# A minibinder against a Sphingobium epoxide hydrolase domain protein

The binder covers a mostly helical surface of a limonene-1,2-epoxide hydrolase domain-containing protein from Sphingobium. A glycine- and proline-rich loop lies beside helices bearing acidic side chains, asparagines and a few hydrophobic groups.

Target: MATPIETVTAFFSGWTGGPGALQELIAKYFTPETVWETIGSETTYGIDQAIDLCNRLENDAPPFKFVLEWSAIAADGDMVLSERIDHYYNLDGSKRTMIKCMAICQVRDGKIVMWRDYFNHSDWAAVLQAPEVAA

Starting binder, 92 residues: SELTFEEKVEEIVDKLAKMFFIYRDHGYFENYDEDEDVDEEEFERVMRPEMRKQVLYYFPDLSEDAQEALAEYLLGLLYSRVRALEAAARAR

Co-folded model of the target and the binder:
Amino acid sequence: MATPIETVTAFFSGWTGGPGALQELIAKYFTPETVWETIGSETTYGIDQAIDLCNRLENDAPPFKFVLEWSAIAADGDMVLSERIDHYYNLDGSKRTMIKCMAICQVRDGKIVMWRDYFNHSDWAAVLQAPEVAA
Amino acid sequence: SELTFEEKVEEIVDKLAKMFFIYRDHGYFENYDEDEDVDEEEFERVMRPEMRKQVLYYFPDLSEDAQEALAEYLLGLLYSRVRALEAAARAR
Repeated sequence: MATPIETVTAFFSGWTGGPGALQELIAKYFTPETVWETIGSETTYGIDQAIDLCNRLENDAPPFKFVLEWSAIAADGDMVLSERIDHYYNLDGSKRTMIKCMAICQVRDGKIVMWRDYFNHSDWAAVLQAPEVAA
Repeated sequence: SELTFEEKVEEIVDKLAKMFFIYRDHGYFENYDEDEDVDEEEFERVMRPEMRKQVLYYFPDLSEDAQEALAEYLLGLLYSRVRALEAAARAR
């Protein structure tokens, strides 16, 4: 049986596969009861709402390449706490932005039953807009 | 080294075949159950936007017209792959 940290790192490590990657991970790791909360923004309940949210986010932003970098990760029982940096690149490889995010995930039987993200919402606006090319 | 054209196509088709079954299992197809082949028109309605996203991601330097033509071609390959996978599943 994977530890809570192993479950969370396996989940997030798959996110870098381009469009549709997170939806596939959600189908594998979420349950019908999973709560995915972005503090100050949207909360989804279960798998269907989470997949729909991913589709909407992918449709709202200019296409990007995504790279996740862990700052720290630790477990307290079945709760996994972390800080990560979400790096967003334009498809030509130029940097668009980055978002520092803290999270807590609850793991039960190798599944994520709760995922809560904390980040500065003004940083998300930069993901939605392609930056000017630097001279 | 960089992926070849064929390697990109295989990654797209493999990913979207999985996505098709995820969408089937989560009610994205109308008037469908797992004992019936998906209607081609309904398949294209649901999967064409997904294919466009993949083509843009893997082939960002193609013109818009070329991307659309490639997406249409790959959608046909995907439909064939899905039909084969559905047939194999029923034979088990």

The binder's first helix runs from the target's G17–G20 loop past E24 toward I51 and N55. Its second helix faces the target's P19, E58, P63 and L91. All structures and binding effects here are computed predictions, and they may be mistaken. Each variant is built on the baseline, the best design so far, and compared with it.

## Contacts along the two helices

Y23L + P60L is predicted to be very harmful. The binder's Y23 hydrogen bonds to the target's N55, whereas leucine only grazes N55 and I51. Binder L60 keeps proline's contact with target L91 and adds D92. Several contacts appear elsewhere, so the cost may lie in the lost tyrosine, a more flexible loop, or both.

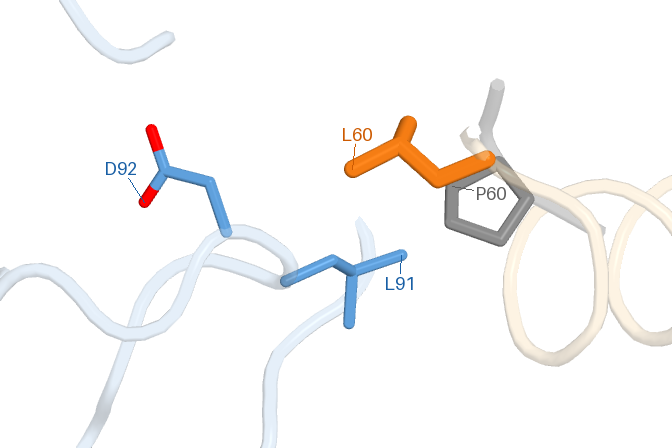
P60L beside target L91 and D92, with the old side chain gray, the new one orange and the target's residues blue. Dashes in these pictures mark polar contacts in a single prediction; the text follows the consensus of the predictions, so the two can differ.

Y23N alone ranks worse. Asparagine loses the hydrogen bond to the target's N55 and makes only faint contact with I51. It is polar, but probably too short to replace the ring.

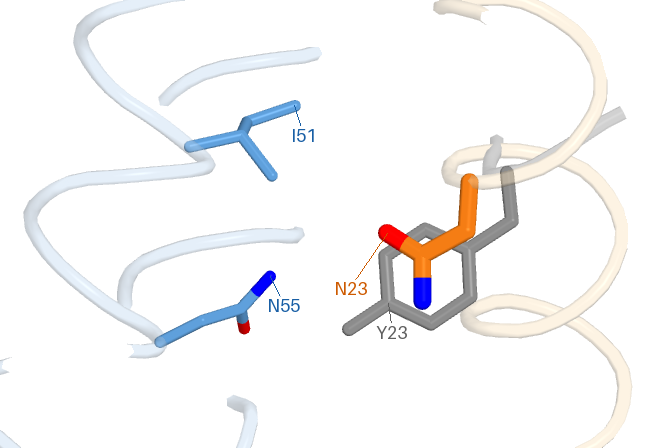
Y23N with target I51 and N55.

With K15L + I22L + E50V + L56K, predicted binding is reduced. Binder K15 gives up hydrogen bonds to the backbone of target G17 and P19, and leucine rests against G20 and E24 instead. L22 shifts toward the target's Q23 and I51, V50 has no lasting contact, and K56 still meets P63. The lost backbone bonds are a plausible cause, though no swap is isolated.

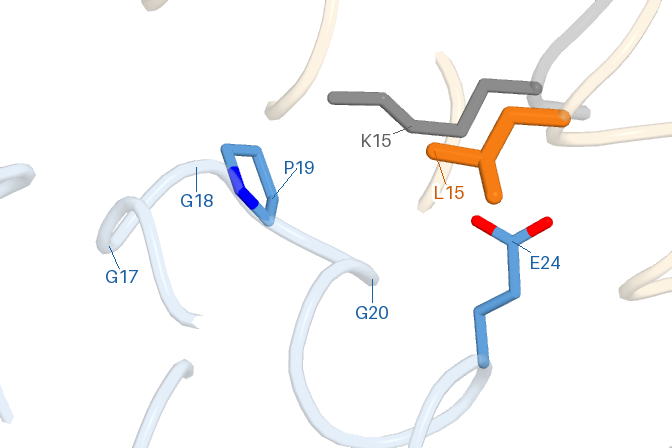
K15L with target G17, G18, P19, G20 and E24.

Q54P + L56I is expected to be a much weaker binder. Proline removes the binder's hydrogen bond to the target's P19 backbone, while I56 keeps the contact with P63. Proline also lacks the backbone NH that a helix needs, so it may distort the second helix.

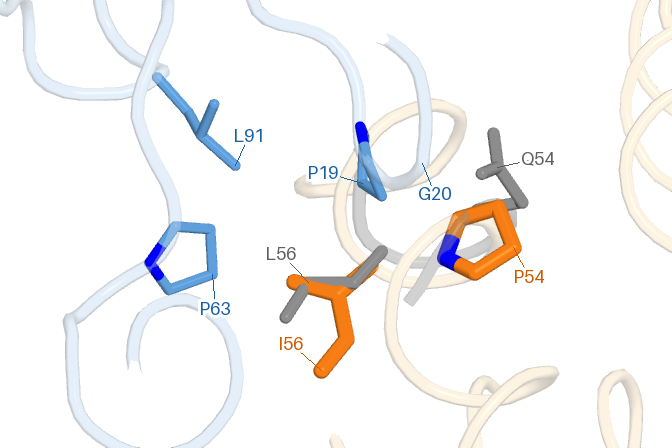
L56I and Q54P with target P19, G20, P63 and L91.

Y57M is predicted to be severely damaging, and the binder has no reliable placement on the target. Its Y57 lies against the target's G18, P19, K65 and L91. A flat, rigid ring apparently bridges these residues in a way that flexible methionine cannot.

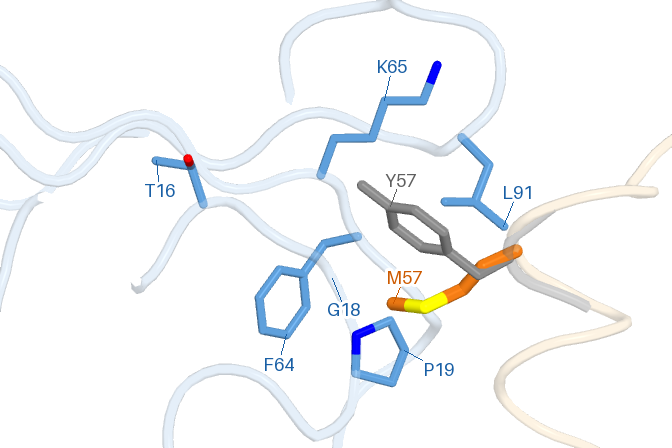
Y57M overlaid on the baseline pose, with target G18, P19, K65 and L91.

E50N + L56I + Y57L + P60R also ranks far worse, with no dependable pose. The swaps remove a negative charge near the target's E58 and alter the side chains facing P63 and L91. Losing the binder's Y57 could be enough to explain this, given the methionine result.

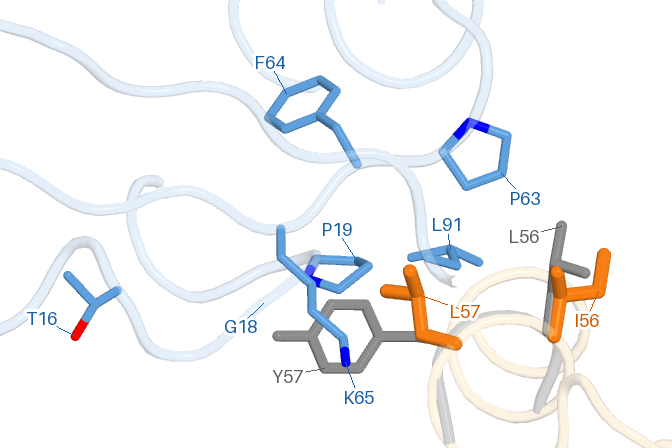
Y57L and L56I overlaid on the baseline pose, with target G18, P19, P63, K65 and L91.

## The loop after the first helix and the acidic patches

Y28Q is predicted to be helpful and becomes the baseline. The binder's tyrosine only skims the target's D48, I51, D52 and N55. Glutamine hydrogen bonds to the D48 backbone and lies against I51. Binder Y23 and H26 also settle onto I51, and K53 gains a hydrogen bond to target N59. The slimmer side chain may let this region sit closer.

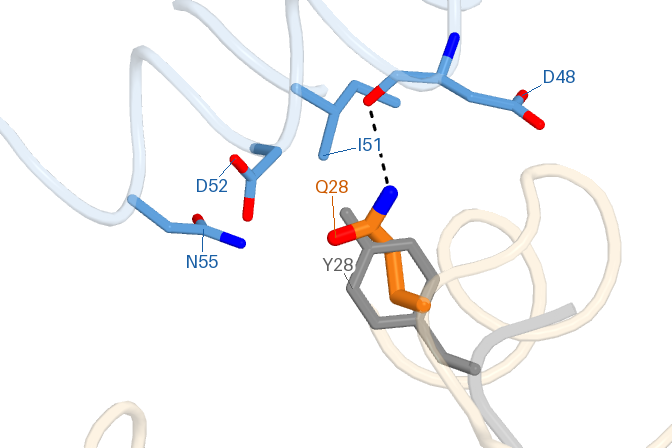
Y28Q with target D48, I51, D52 and N55.

Predicted binding is sharply reduced by Q28N + K53R + Y57F + P60Y, and the pose becomes uncertain. Asparagine shortens the side chain that reaches the target's D48, arginine enlarges the one beside E58, and tyrosine replaces the proline against L91. Binder F57 keeps the ring without its hydroxyl, but four simultaneous swaps cannot show whether that hydroxyl matters.

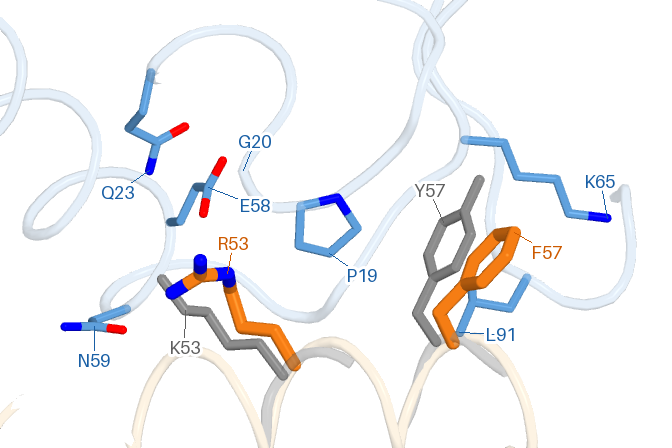
Y57F and K53R overlaid on the baseline pose, with target P19, E58, N59, K65 and L91.

Y23F + K53Q is predicted to be highly damaging, leaving no trustworthy model of the complex. Phenylalanine cannot make the binder's hydrogen bond to target N55, and glutamine cannot form its salt bridge with E58. Losing both neighbouring polar links at once may be too much.

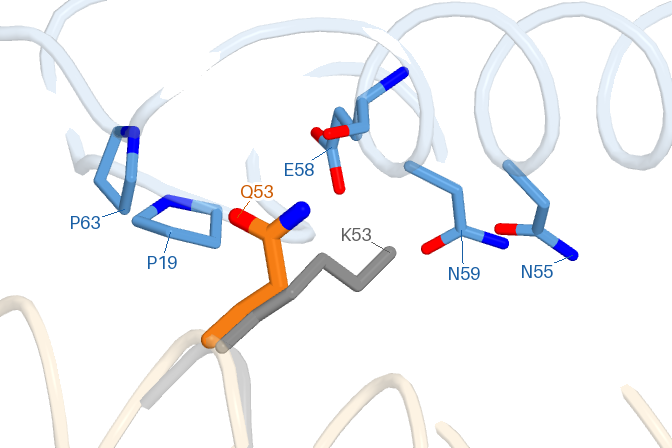
K53Q overlaid on the baseline pose, with target P19, N55, E58, N59 and P63.

I22R + Q28R + E50I + K53R ranks much worse. Binder R22 leaves the target's E24 and A27 for I51, R28 trades the D48 backbone bond for a salt bridge with D52, and I50 makes no stable contact. R53 exchanges the E58 salt bridge for backbone bonds to target E58, A61 and P62. Binder K15, M19 and H26 each lose a contact, suggesting that the bulky arginines displace the first helix.

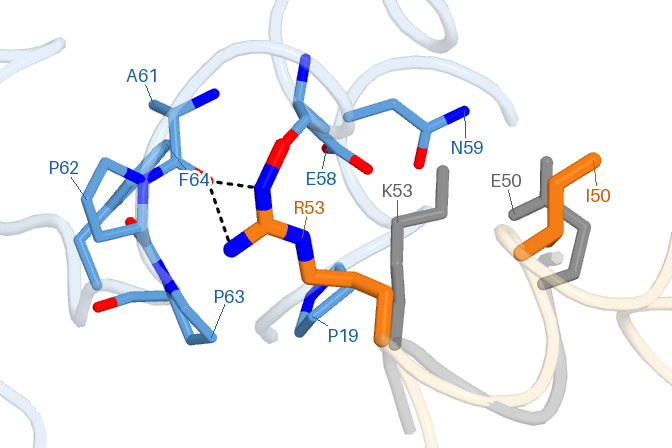
K53R and E50I with target P19, E58, A61, P62 and P63.

The variant I22N + K53R + Q54A + Y57E is expected to be a far weaker binder and has no settled pose. It puts a polar group against the target's A27, removes the side chain that bonds to P19, and replaces the binder's Y57 ring with a charge. That last swap is a likely contributor, but it is not separated from the others.

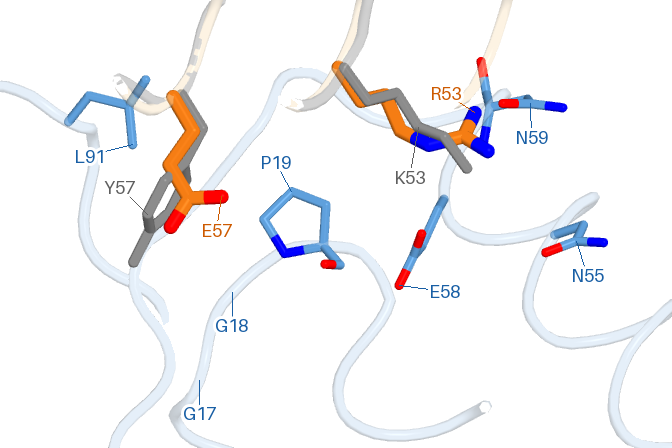
Y57E and K53R overlaid on the baseline pose, with target G18, P19, E58, N59 and L91.

K18R + Y79R is predicted to be advantageous, and both swaps are carried forward. Binder K18 starts out in a salt bridge with target E24 but is hardly in contact in the current baseline. The longer arginine restores the bridge, and binder M19 now meets E24 too. Position 79, on the binder's third helix, has no consistent target contact with either residue. The contacts point to R18, although an indirect effect of R79 remains possible.

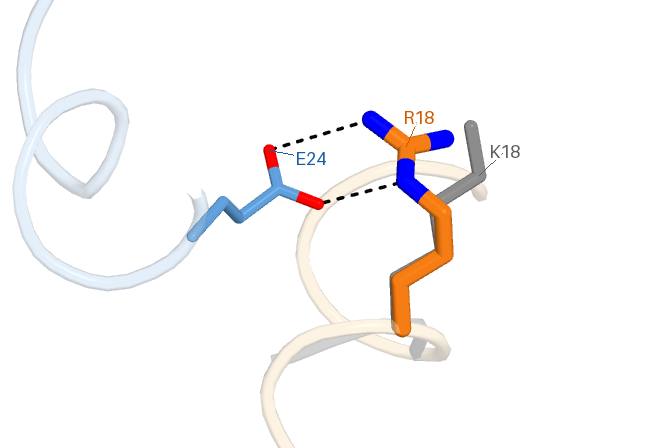
K18R with target E24.

## Around the target's N55, E58 and P19

With Y23F + R45E + E50K + Q54L, predicted binding is essentially unchanged, so the baseline stays. Binder F23 loses the hydrogen bond to target N55 but lies against Q23, I51 and N55. K50 replaces a like-charge pairing with a salt bridge to target E58 and supplies its own bond to N55, which may cover for the missing hydroxyl. L54 contacts the target's P19 without a hydrogen bond, and binder position 45 stays clear of the interface.

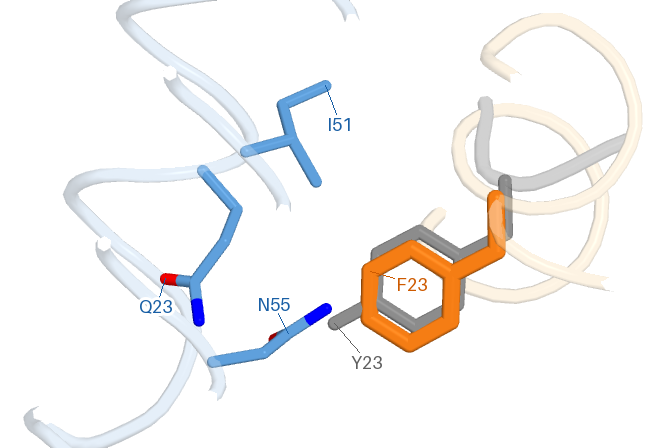
Y23F with target Q23, I51 and N55.

M19G + G27D + K53F + Y57S is predicted to be very harmful, and no convincing pose emerges. The binder loses the side chain covering target G20 and E24, the charge paired with E58 and the ring over P19. It also gains an acid near the target's D48. Any of these could contribute.

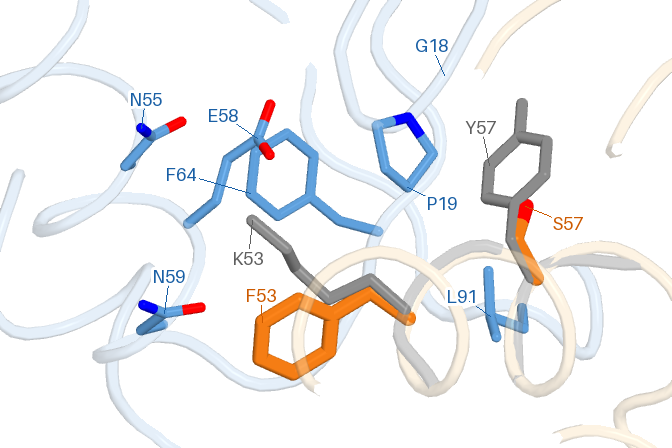
Y57S and K53F overlaid on the baseline pose, with target G18, P19, E58, N59 and L91.

E50K + Q54L by itself is predicted to be harmless but brings no clear gain, and is not adopted. Binder K50 again bonds to the target's N55 and E58, and L54 rests on P19. Binder K53 loses its E58 salt bridge and turns to the backbone of E58 and A61. The bridge seems to pass from one lysine to the other, which may explain the even result.

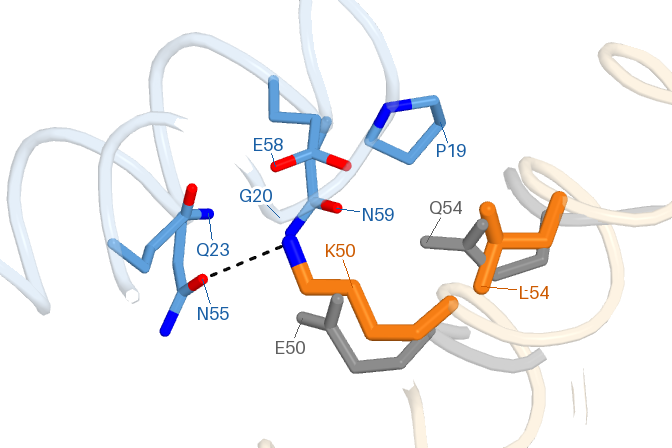
E50K and Q54L with target P19, N55, E58 and N59.

L56A is predicted to be tolerated, leaving the baseline in place. The binder's leucine lies against target P63, while alanine only brushes P63 and L91. That contact appears to contribute little.

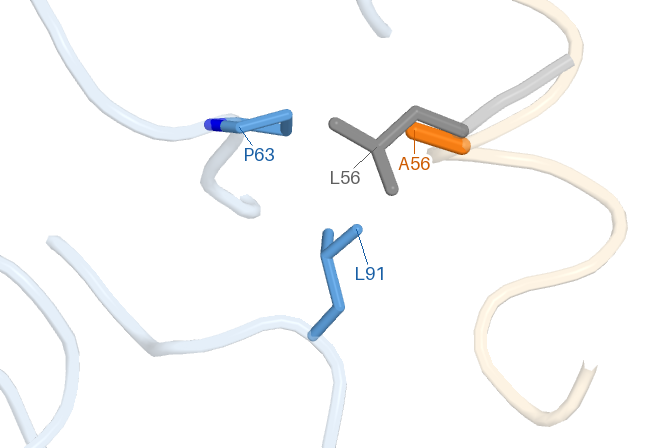
L56A with target P63 and L91.

Predicted binding is improved by M19L + E50K + K53Q + Q54L, which becomes the baseline. Binder L19 keeps methionine's contacts with target G20 and E24, K50 engages N55 and E58, and L54 covers P19. Q53 retains the hydrogen bond to target N59 and touches both P19 and P63. Since E50K + Q54L alone is neutral, the gain requires M19L, K53Q or both. With K50 supplying the charge, a neutral residue at 53 may avoid two lysines competing for E58.

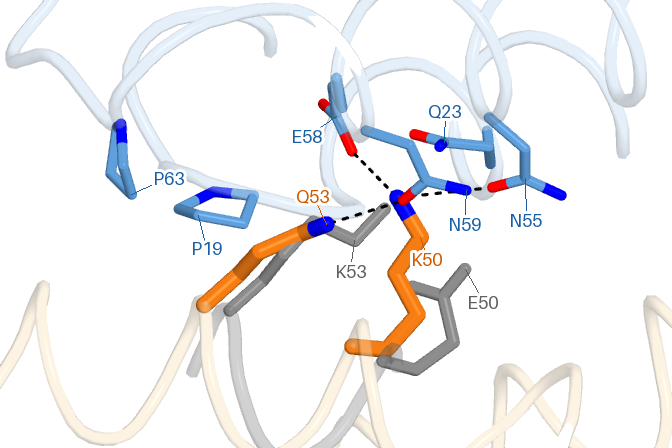
K53Q and E50K with target P19, N55, E58, N59 and P63.

## The first helix and the glycine-rich loop

I22V ranks about the same and is not kept. The smaller valine still meets the target's A27 but lets go of E24, where binder R18 adds contact. Binder H26 loses its hydrogen bond to target D48 with no evident overall cost.

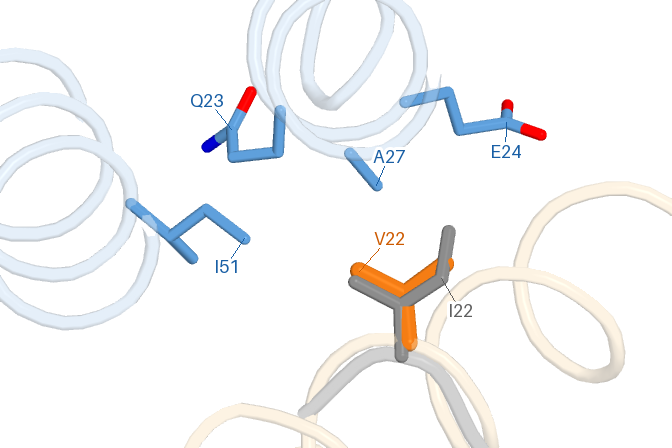
I22V with target Q23, E24, A27 and I51.

K15Q + L19Q + Y23H + Y57R ranks far worse, and the binder cannot be placed with confidence. The swaps remove the charge beside the target's G17 backbone, put a polar group over G20, shrink the ring against I51 and N55, and replace the ring over P19. The result matches every other variant lacking the binder's Y57, though the other swaps may share the blame.

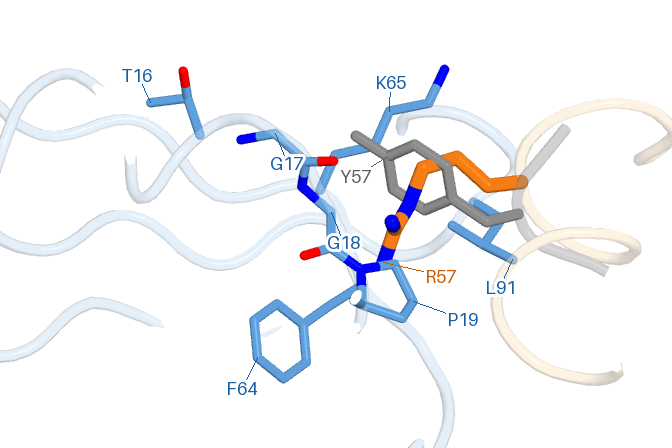
Y57R overlaid on the baseline pose, with target G18, P19, K65 and L91.

## What this surface wants

The best design carries K18R + M19L + Y28Q + E50K + K53Q + Q54L + Y79R. It ranks far better than the start, and its interface is predicted with confidence.

Final binder: SELTFEEKVEEIVDKLARLFFIYRDHGQFENYDEDEDVDEEEFERVMRPKMRQLVLYYFPDLSEDAQEALAEYLLGLLRSRVRALEAAARAR

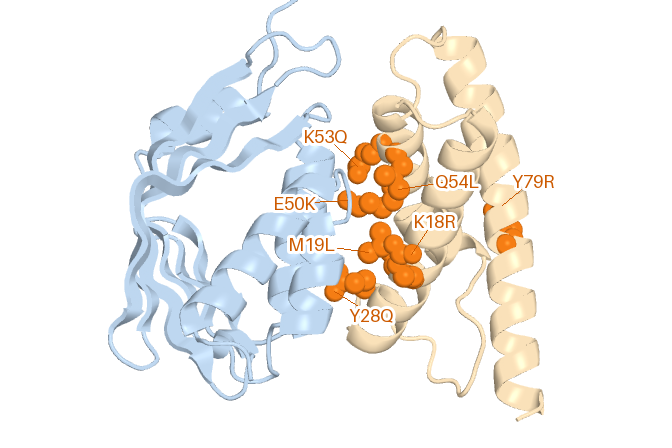
The final complex, with the target pale blue, the binder pale orange and side chains that differ from the start as orange spheres.

The predictions favor tyrosine at binder position 57, spanning the target's G18, P19, K65 and L91. They also favor an aromatic ring at binder 23 against target I51 and N55, with phenylalanine tolerated only in a variant where K50 bonds to N55. Glutamine suits binder 28, reaching the target's D48 backbone, and is the only gain traced to a single swap.

The favored charges are placed at specific acids: binder R18 at target E24, and binder K50 at target E58 with neutral Q53 beside it. The best design retains K15 for bonds to the target's loop backbone and H26 against I47, D48 and I51. Its hydrophobic L19, I22, L54 and P60 cover the target's G20, A27, P19 and L91, respectively. Binder positions 22 and 56 accept smaller nonpolar side chains.

The predictions argue against replacing the binder's Y57 or shortening Y23. From combined swaps, they also caution against proline within the second helix, several added arginines at once, and giving up the polar links to the target's N55 and E58 together.